Side-chain changes in a minibinder against a molybdopterin synthase subunit

The target is the molybdopterin synthase sulfur carrier subunit from Lichtheimiaceae: MKVLYFAAVRDITQVESDDIQVSPNNSDPWTLTSLTDHLVSKYGEKLQKIIDHAMYAVNMEYVDKEDESKTQLSQNDEIAIIPPVSGG

The starting design is a minibinder of 92 residues: SEIEEEMEELIKAARKALKELKKNPSRESRRAVIRVIVRIQRILDLIRELRAENGEEEYEDEEEEELIEELVALVRQMFAALELETQRRRQQ

Folding the sequences together gives this model.
Amino acid sequence: MKVLYFAAVRDITQVESDDIQVSPNNSDPWTLTSLTDHLVSKYGEKLQKIIDHAMYAVNMEYVDKEDESKTQLSQNDEIAIIPPVSGG
Amino acid sequence: SEIEEEMEELIKAARKALKELKKNPSRESRRAVIRVIVRIQRILDLIRELRAENGEEEYEDEEEEELIEELVALVRQMFAALELETQRRRQQ
């Protein structure tokens, strides 16, 4: 799956996107919560606070915070992590 | 400049997408808003990169700053509209 980074998220990742493999051999399917945990593990705890206040969009569809743990991800999904707008 | 022209086009696109979301809430109108937000975030990131490359923290271009402020205000409105629409859909 492709994950797109913007603004404060991109400042931490230092890349505009990642290609992440959804392993078919893992015991549990990936969710947005699994993705968050993976990214925090990869990029550090600073990212957790930013993602807590960011919007997830899966294939350009907004996913509310309550639904993140229920939202299963597939290898062909495109995930945008859109942090709140900071003034310029 | 090309960046300022794109910002003006994005302002128009954001206003249109917001109006359509309010008029006809739907999967398509919500997706249109998300697409515009993504395009805006991308150009704002580009502007920050260009300013950093010049070794100056900012260029005092009044027109550019006005366009940035408008885009930021529109993104805030688009976020708020998406959140409100989500709450309405949860009301049974």
């Amino acid at each position: 799956m492709k994950v797109l980074y913007f603004a404060a998220v991109r400042d931490i990742t230092q890349v505009e996107s990642d290609d992440i493999q959804v392993s078919p051999n893992n015991s549990d399917p990936w969710t947005l919560t699994s993705l968050t945990d993976h990214l925090v593990s990869k990029y550090g705890e600073k990212l957790q606070k930013i993602i807590d206040h960011a919007m997830y969009a899966v294939n350009m569809e907004y996913v509310d915070k309550e639904d993140e743990s229920k939202t299963q991800l597939s290898q062909n999904d495109e995930i945008a992590i859109i942090p709140p707008v900071s003034g310029g | 400049s090309e960046i300022e022209e794109e910002m003006e086009e994005l302002i128009k696109a954001a206003r249109k997408a917001l109006k359509e979301l309010k008029k006809n809430p739907s999967r398509e109108s919500r997706r249109a808003v998300i697409r515009v937000i993504v395009r805006i975030q991308r150009i704002l990131d580009l502007i920050r990169e260009l300013r950093a490359e010049n070794g100056e923290e900012e260029y005092e271009d009044e027109e550019e700053e006005e366009l940035i402020e408008e885009l930021v205000a529109l993104v805030r409105q688009m976020f708020a509209a998406l959140e409100l629409e989500t709450q309405r859909r949860r009301q049974q």

The site centres on a nonpolar surface formed by target F6, M55, M60, I82 and V85. Target R10 and D11 flank one side, while an acidic stretch of target E61, D64, E66 and D67 flanks another. The binder covers the site with its second helix (interface positions 27 to 49) and its third (72 to 90). All structures and binding effects described here come from computation rather than experiment. Each variant is made from the parent, the best design so far, and its mutations are kept only if it improves on that parent. Residues belong to the binder unless marked as the target's.

R27N/R35M/F79L alters R27, which forms a salt bridge with target E61, R35, which rests on target M60, and F79, which covers target M55 and I82. The modelled interaction gets weaker. M35 preserves the old contact, but N27 has no stable partner and L79 reaches only target M55. The lost charge pair or the reduced packing could be responsible.

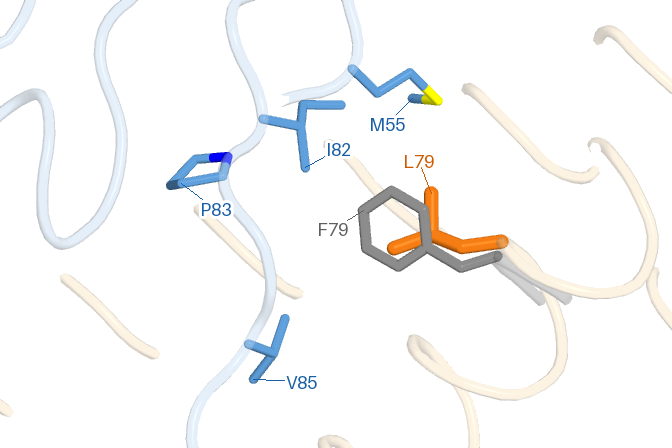
F79L beside target M55 and I82, with the old side chain in gray, the new one in orange and target residues in blue. Here and below, any dashes link polar atoms that lie close in one sampled model; the description keeps to bonds found in a majority of the models.

Q41L replaces a second-helix glutamine lying against target F6 and I82. This variant is expected to be a stronger binder and becomes the parent. L41 packs against target F6, and although R31 loses its salt bridge to target E61, a hydrocarbon side chain probably suits this nonpolar patch better than an amide, which is costly to remove from water.

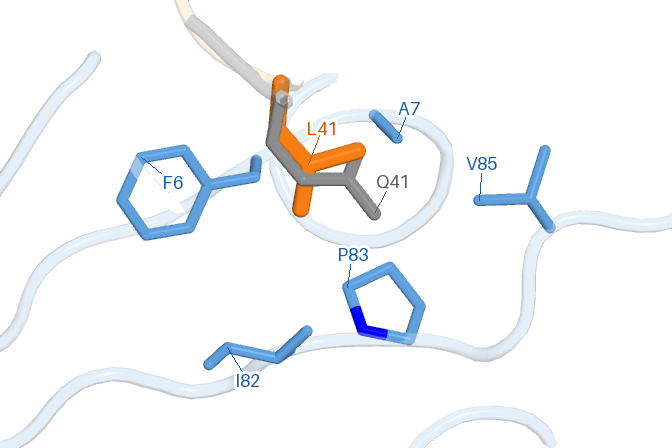
Q41L near target F6 and I82.

R27V/I37K/R76M changes the residues that meet target E61, I82 and V85, respectively. The result is a weaker modelled interaction. M76 still touches target V85, but V27 only grazes target E61, and K37 exchanges its packing for a hydrogen bond to target Y62. A charge in the nonpolar centre is a plausible cost, as is the missing salt bridge.

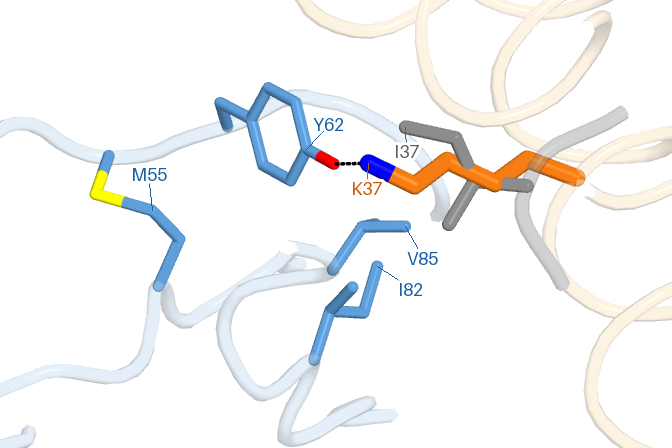
I37K among target M55, Y62 and I82.

In R27D/L82F/R90E, the mutations replace the arginine paired with target E61, a leucine on target M55, and the arginine bridging target D64, E66 and D67. A weaker binder is predicted. F82 adds contact with target Y62, but D27 disengages and E90 sits near the like charge of target E66. Reversing the charges that face an acidic surface likely outweighs any added packing.

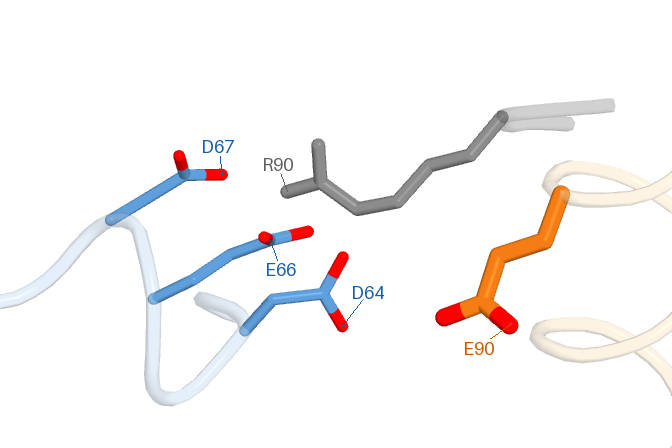
R90E opposite target D64, E66 and D67.

I34V/D45Q/T86I spans the site. In the parent, I34 nestles among target A57, M60 and I82, D45 touches target R10 and hydrogen-bonds to the backbone of target A7, and T86 meets target Y62 and D64. The modelled interaction gets much weaker. I86 keeps the same neighbours, but V34 touches only target M60 and Q45 lacks the backbone bond. Either loss may contribute.

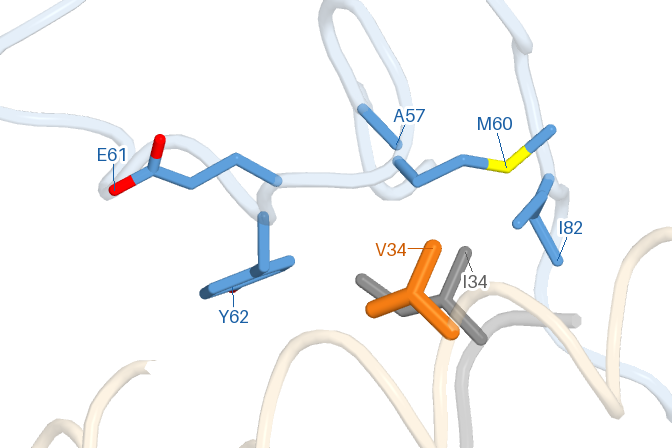
I34V with target A57, M60 and I82.

E49Y substitutes the glutamate that pairs with target R10 at the edge of the site. Predicted binding is essentially unchanged, so the parent stays. Y49 finds no lasting contact, which suggests that this peripheral salt bridge is worth little, although a restored pairing of R31 with target E61 may compensate.

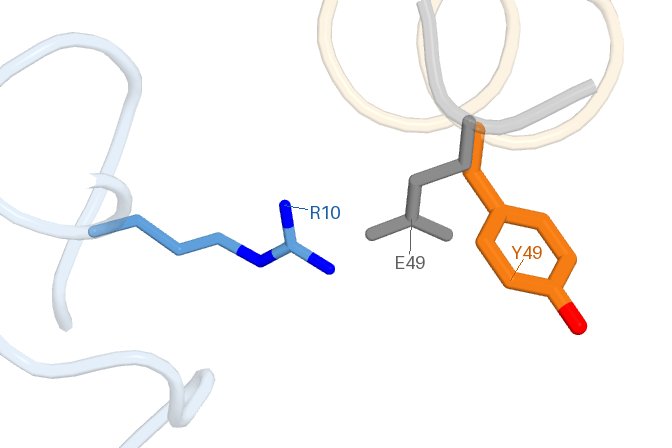
E49Y and target R10.

I34Y/R42H/R48K changes the central isoleucine, along with R42, which lies on target F6, and R48, which pairs with target D11. The variant is expected to be a far weaker binder. K48 retains the salt bridge, H42 only brushes the target, and Y34 meets target A57, M60 and A80. V38, L82 and T86 all lose contacts, so the bulky tyrosine may be unsettling both helices.

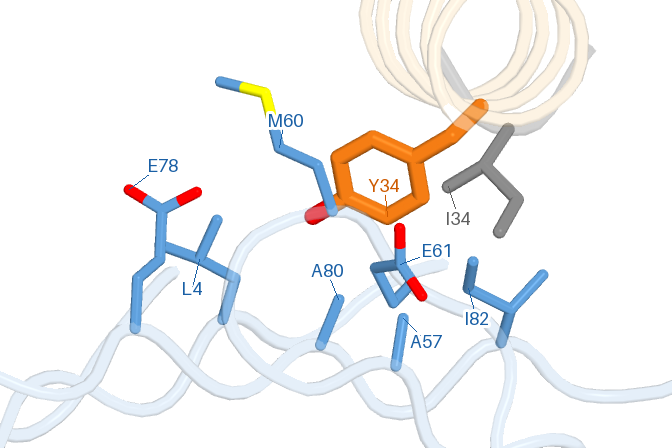
I34Y among target A57, M60 and A80.

R48G removes the side chain that pairs with target D11. The modelled interaction stays about as strong, and the mutation is not kept. Glycine makes no persistent contact, so this edge salt bridge also appears dispensable.

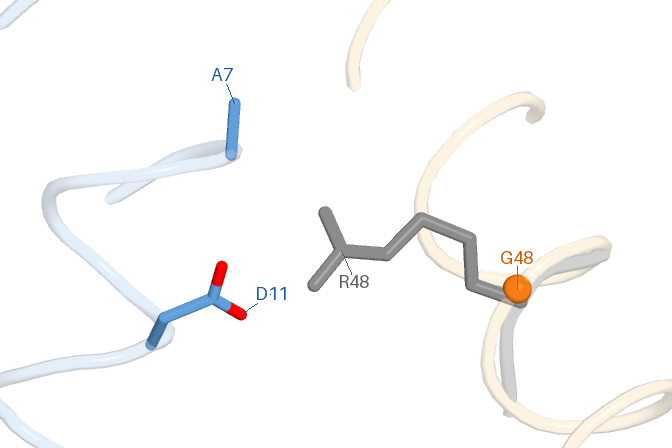
R48G near target A7 and D11.

R42H/D45E/R48K alters the residues facing target F6, A7, R10 and D11. Predicted binding becomes much weaker. Yet the new side chains retain the old contacts, and E45 adds a salt bridge to target R10. Elsewhere, V38 loses its packing with target F6 and R27 with target E61, but the contacts do not readily explain so large an effect.

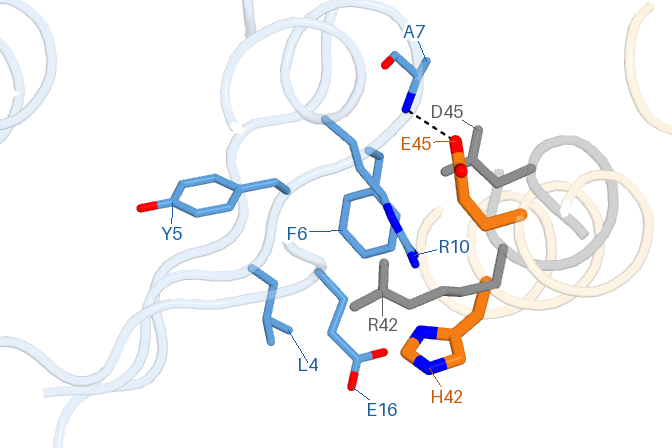
D45E and R42H with target F6, A7 and R10.

L41H/R48W/R90F replaces the leucine on target F6 and the arginines paired with target D11 and the acidic stretch. The modelled interaction weakens sharply. H41 stays on target F6 and hydrogen-bonds to the backbone of target P83, but neither W48 nor F90 can form salt bridges, and I37 and F79 leave target I82. Since R48G changes little, positions 41 and 90 are the likelier causes.

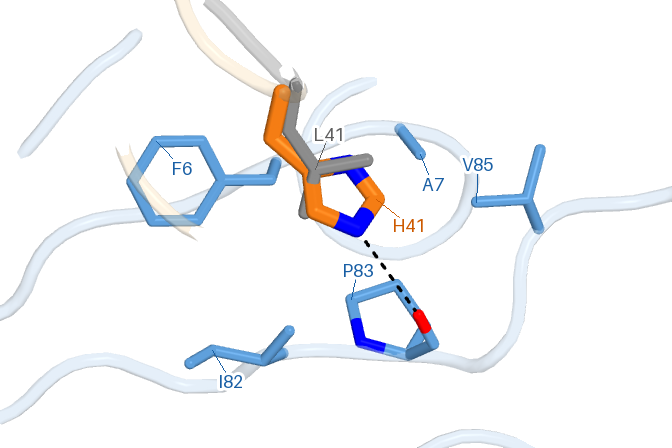
L41H beside target F6, I82 and P83.

R90Y changes only the arginine that bridges target D64, E66 and D67. This variant is expected to be a weaker binder. Y90 lies against target E66, and I37 loses contact with target I82. A neutral ring apparently cannot replace the attraction of a positive charge to clustered carboxylates.

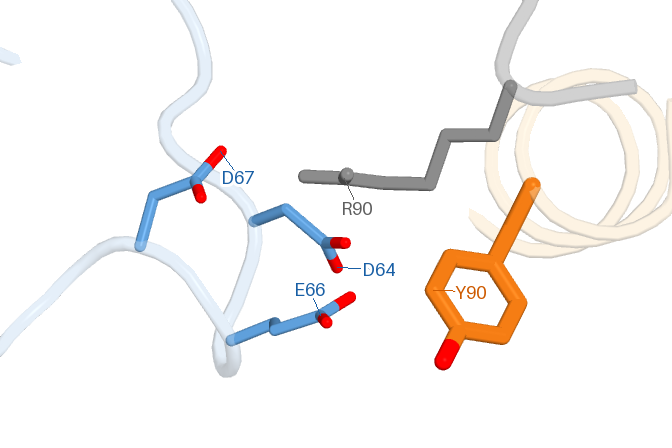
R90Y facing target D64, E66 and D67.

R42Y/T86L/R90Q mutates that arginine together with R42, on target F6, and T86, on target Y62 and D64. A much weaker interaction is predicted. L86 keeps the threonine's partners, whereas Y42 and Q90 make only glancing contact. The missing charge at position 90 probably accounts for part of the decline.

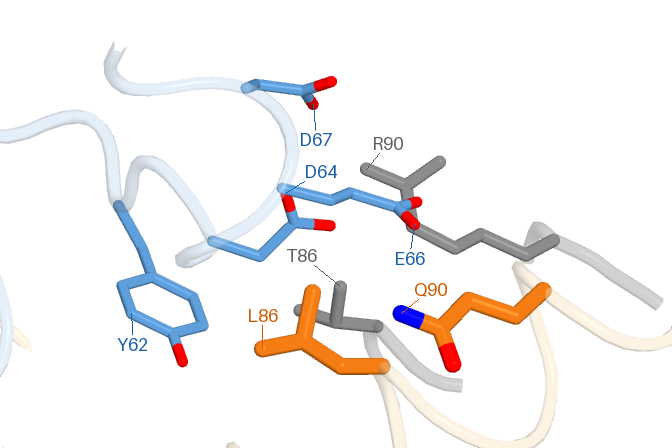
R90Q and T86L with target Y62, D64 and E66.

R90A trims the arginine facing target D64, E66 and D67 to a methyl group. The modelled interaction gets weaker. A90 has no stable contact, and because small and large neutral replacements both fare worse, charge seems to be what matters here.

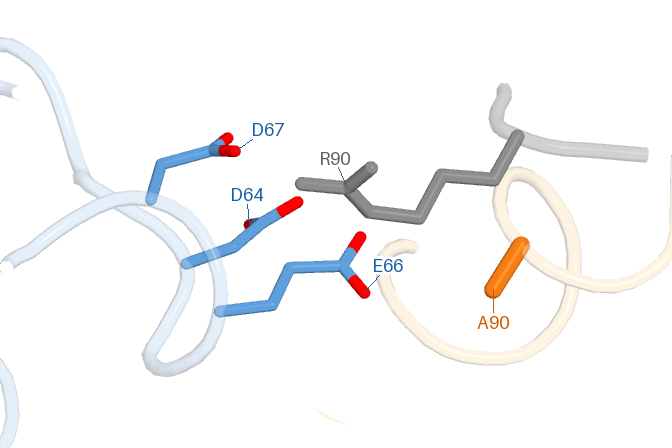
R90A and target D64, E66 and D67.

D45Y/R76N/E83K replaces the aspartate at target A7 and R10, an arginine on target V85, and a glutamate that skims target Y62. The variant is expected to be a stronger binder, and all three mutations pass into the parent. Y45 packs against target A7 and R10 and hydrogen-bonds to target D11, while N76 bonds to the backbone of target V85. K83 remains marginal, so the other two look more influential, although no variant separates them.

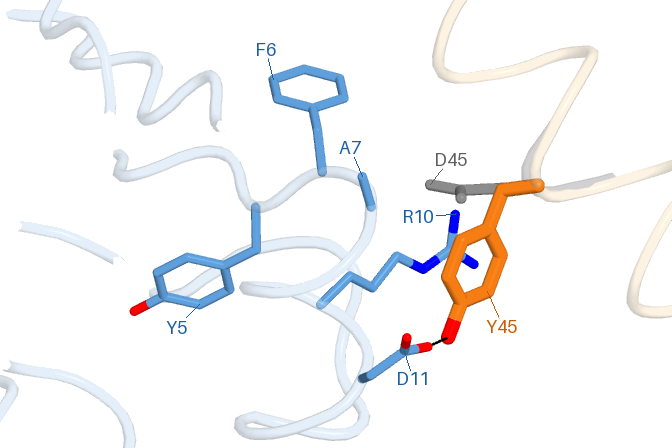
D45Y beside target A7, R10 and D11.

I34N puts an amide in place of the isoleucine, which in this parent contacts target M55, A57 and M60. The modelled interaction becomes far weaker. N34 hydrogen-bonds to the backbone of target M60 but packs against that residue alone, and N76 loses its bond to target V85. The new polar bond probably cannot repay the lost hydrophobic packing.

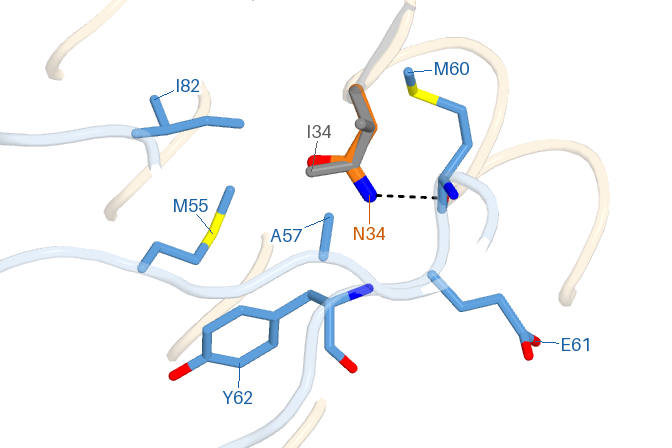
I34N among target M55, A57 and M60.

T86E changes the third-helix threonine resting on target Y62 and D64. Predicted binding is weaker. E86 retains those neighbours but brings its carboxylate close to target D67, making repulsion the likely reason.

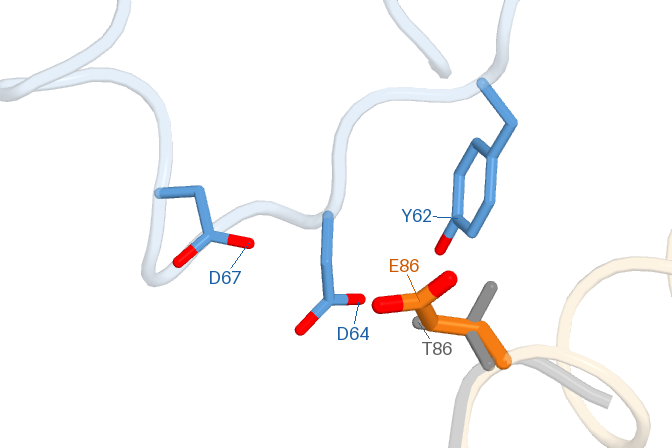
T86E near target Y62, D64 and D67.

F79R replaces a phenylalanine that now contacts only target M55. The modelled interaction gets stronger, and the mutation is kept. R79 runs along target M55, I82, P83 and P84 and hydrogen-bonds to the backbone of target H53, while V72, L82 and K83 gain packing. Arginine's long aliphatic stem seems to cover the nonpolar surface while its tip reaches a polar partner, which neither phenylalanine nor leucine can do.

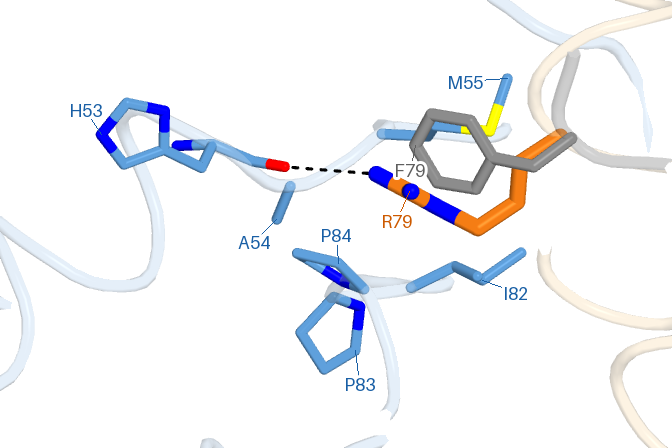
F79R with target H53, M55, I82, P83 and P84.

The best design overall carries Q41L/D45Y/R76N/F79R/E83K and is expected to be a far stronger binder than the start, with a confidently predicted interface: SEIEEEMEELIKAARKALKELKKNPSRESRRAVIRVIVRILRILYLIRELRAENGEEEYEDEEEEELIEELVALVNQMRAALKLETQRRRQQ

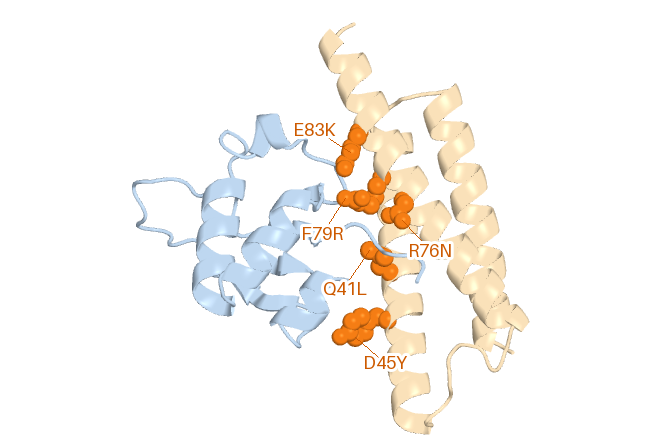
The final complex, with the target in pale blue, the binder in pale orange and side chains that differ from the start as orange spheres.

Against this target, the predictions favor a nonpolar centre on the second helix, where I34, I37, V38 and L41 cover target F6, A57, M60 and I82. Leucine improves on glutamine at 41, and every variant that replaces I34 fares much worse, although only asparagine is tested alone. On the third helix they favor arginine at 79, for its packing and backbone hydrogen bond, and arginine at 90, against target D64, E66 and D67, with an uncharged residue at 86. Y45 and N76, which hydrogen-bond to target D11 and V85, are supported as a group with K83.

The predictions disfavor polar side chains in the centre and negative charges near the target's acidic stretch. Keeping R27 and R42 is prudent, though the evidence comes only from combined mutations. The edge salt bridges of R48 and E49 can each be given up with little change in predicted binding.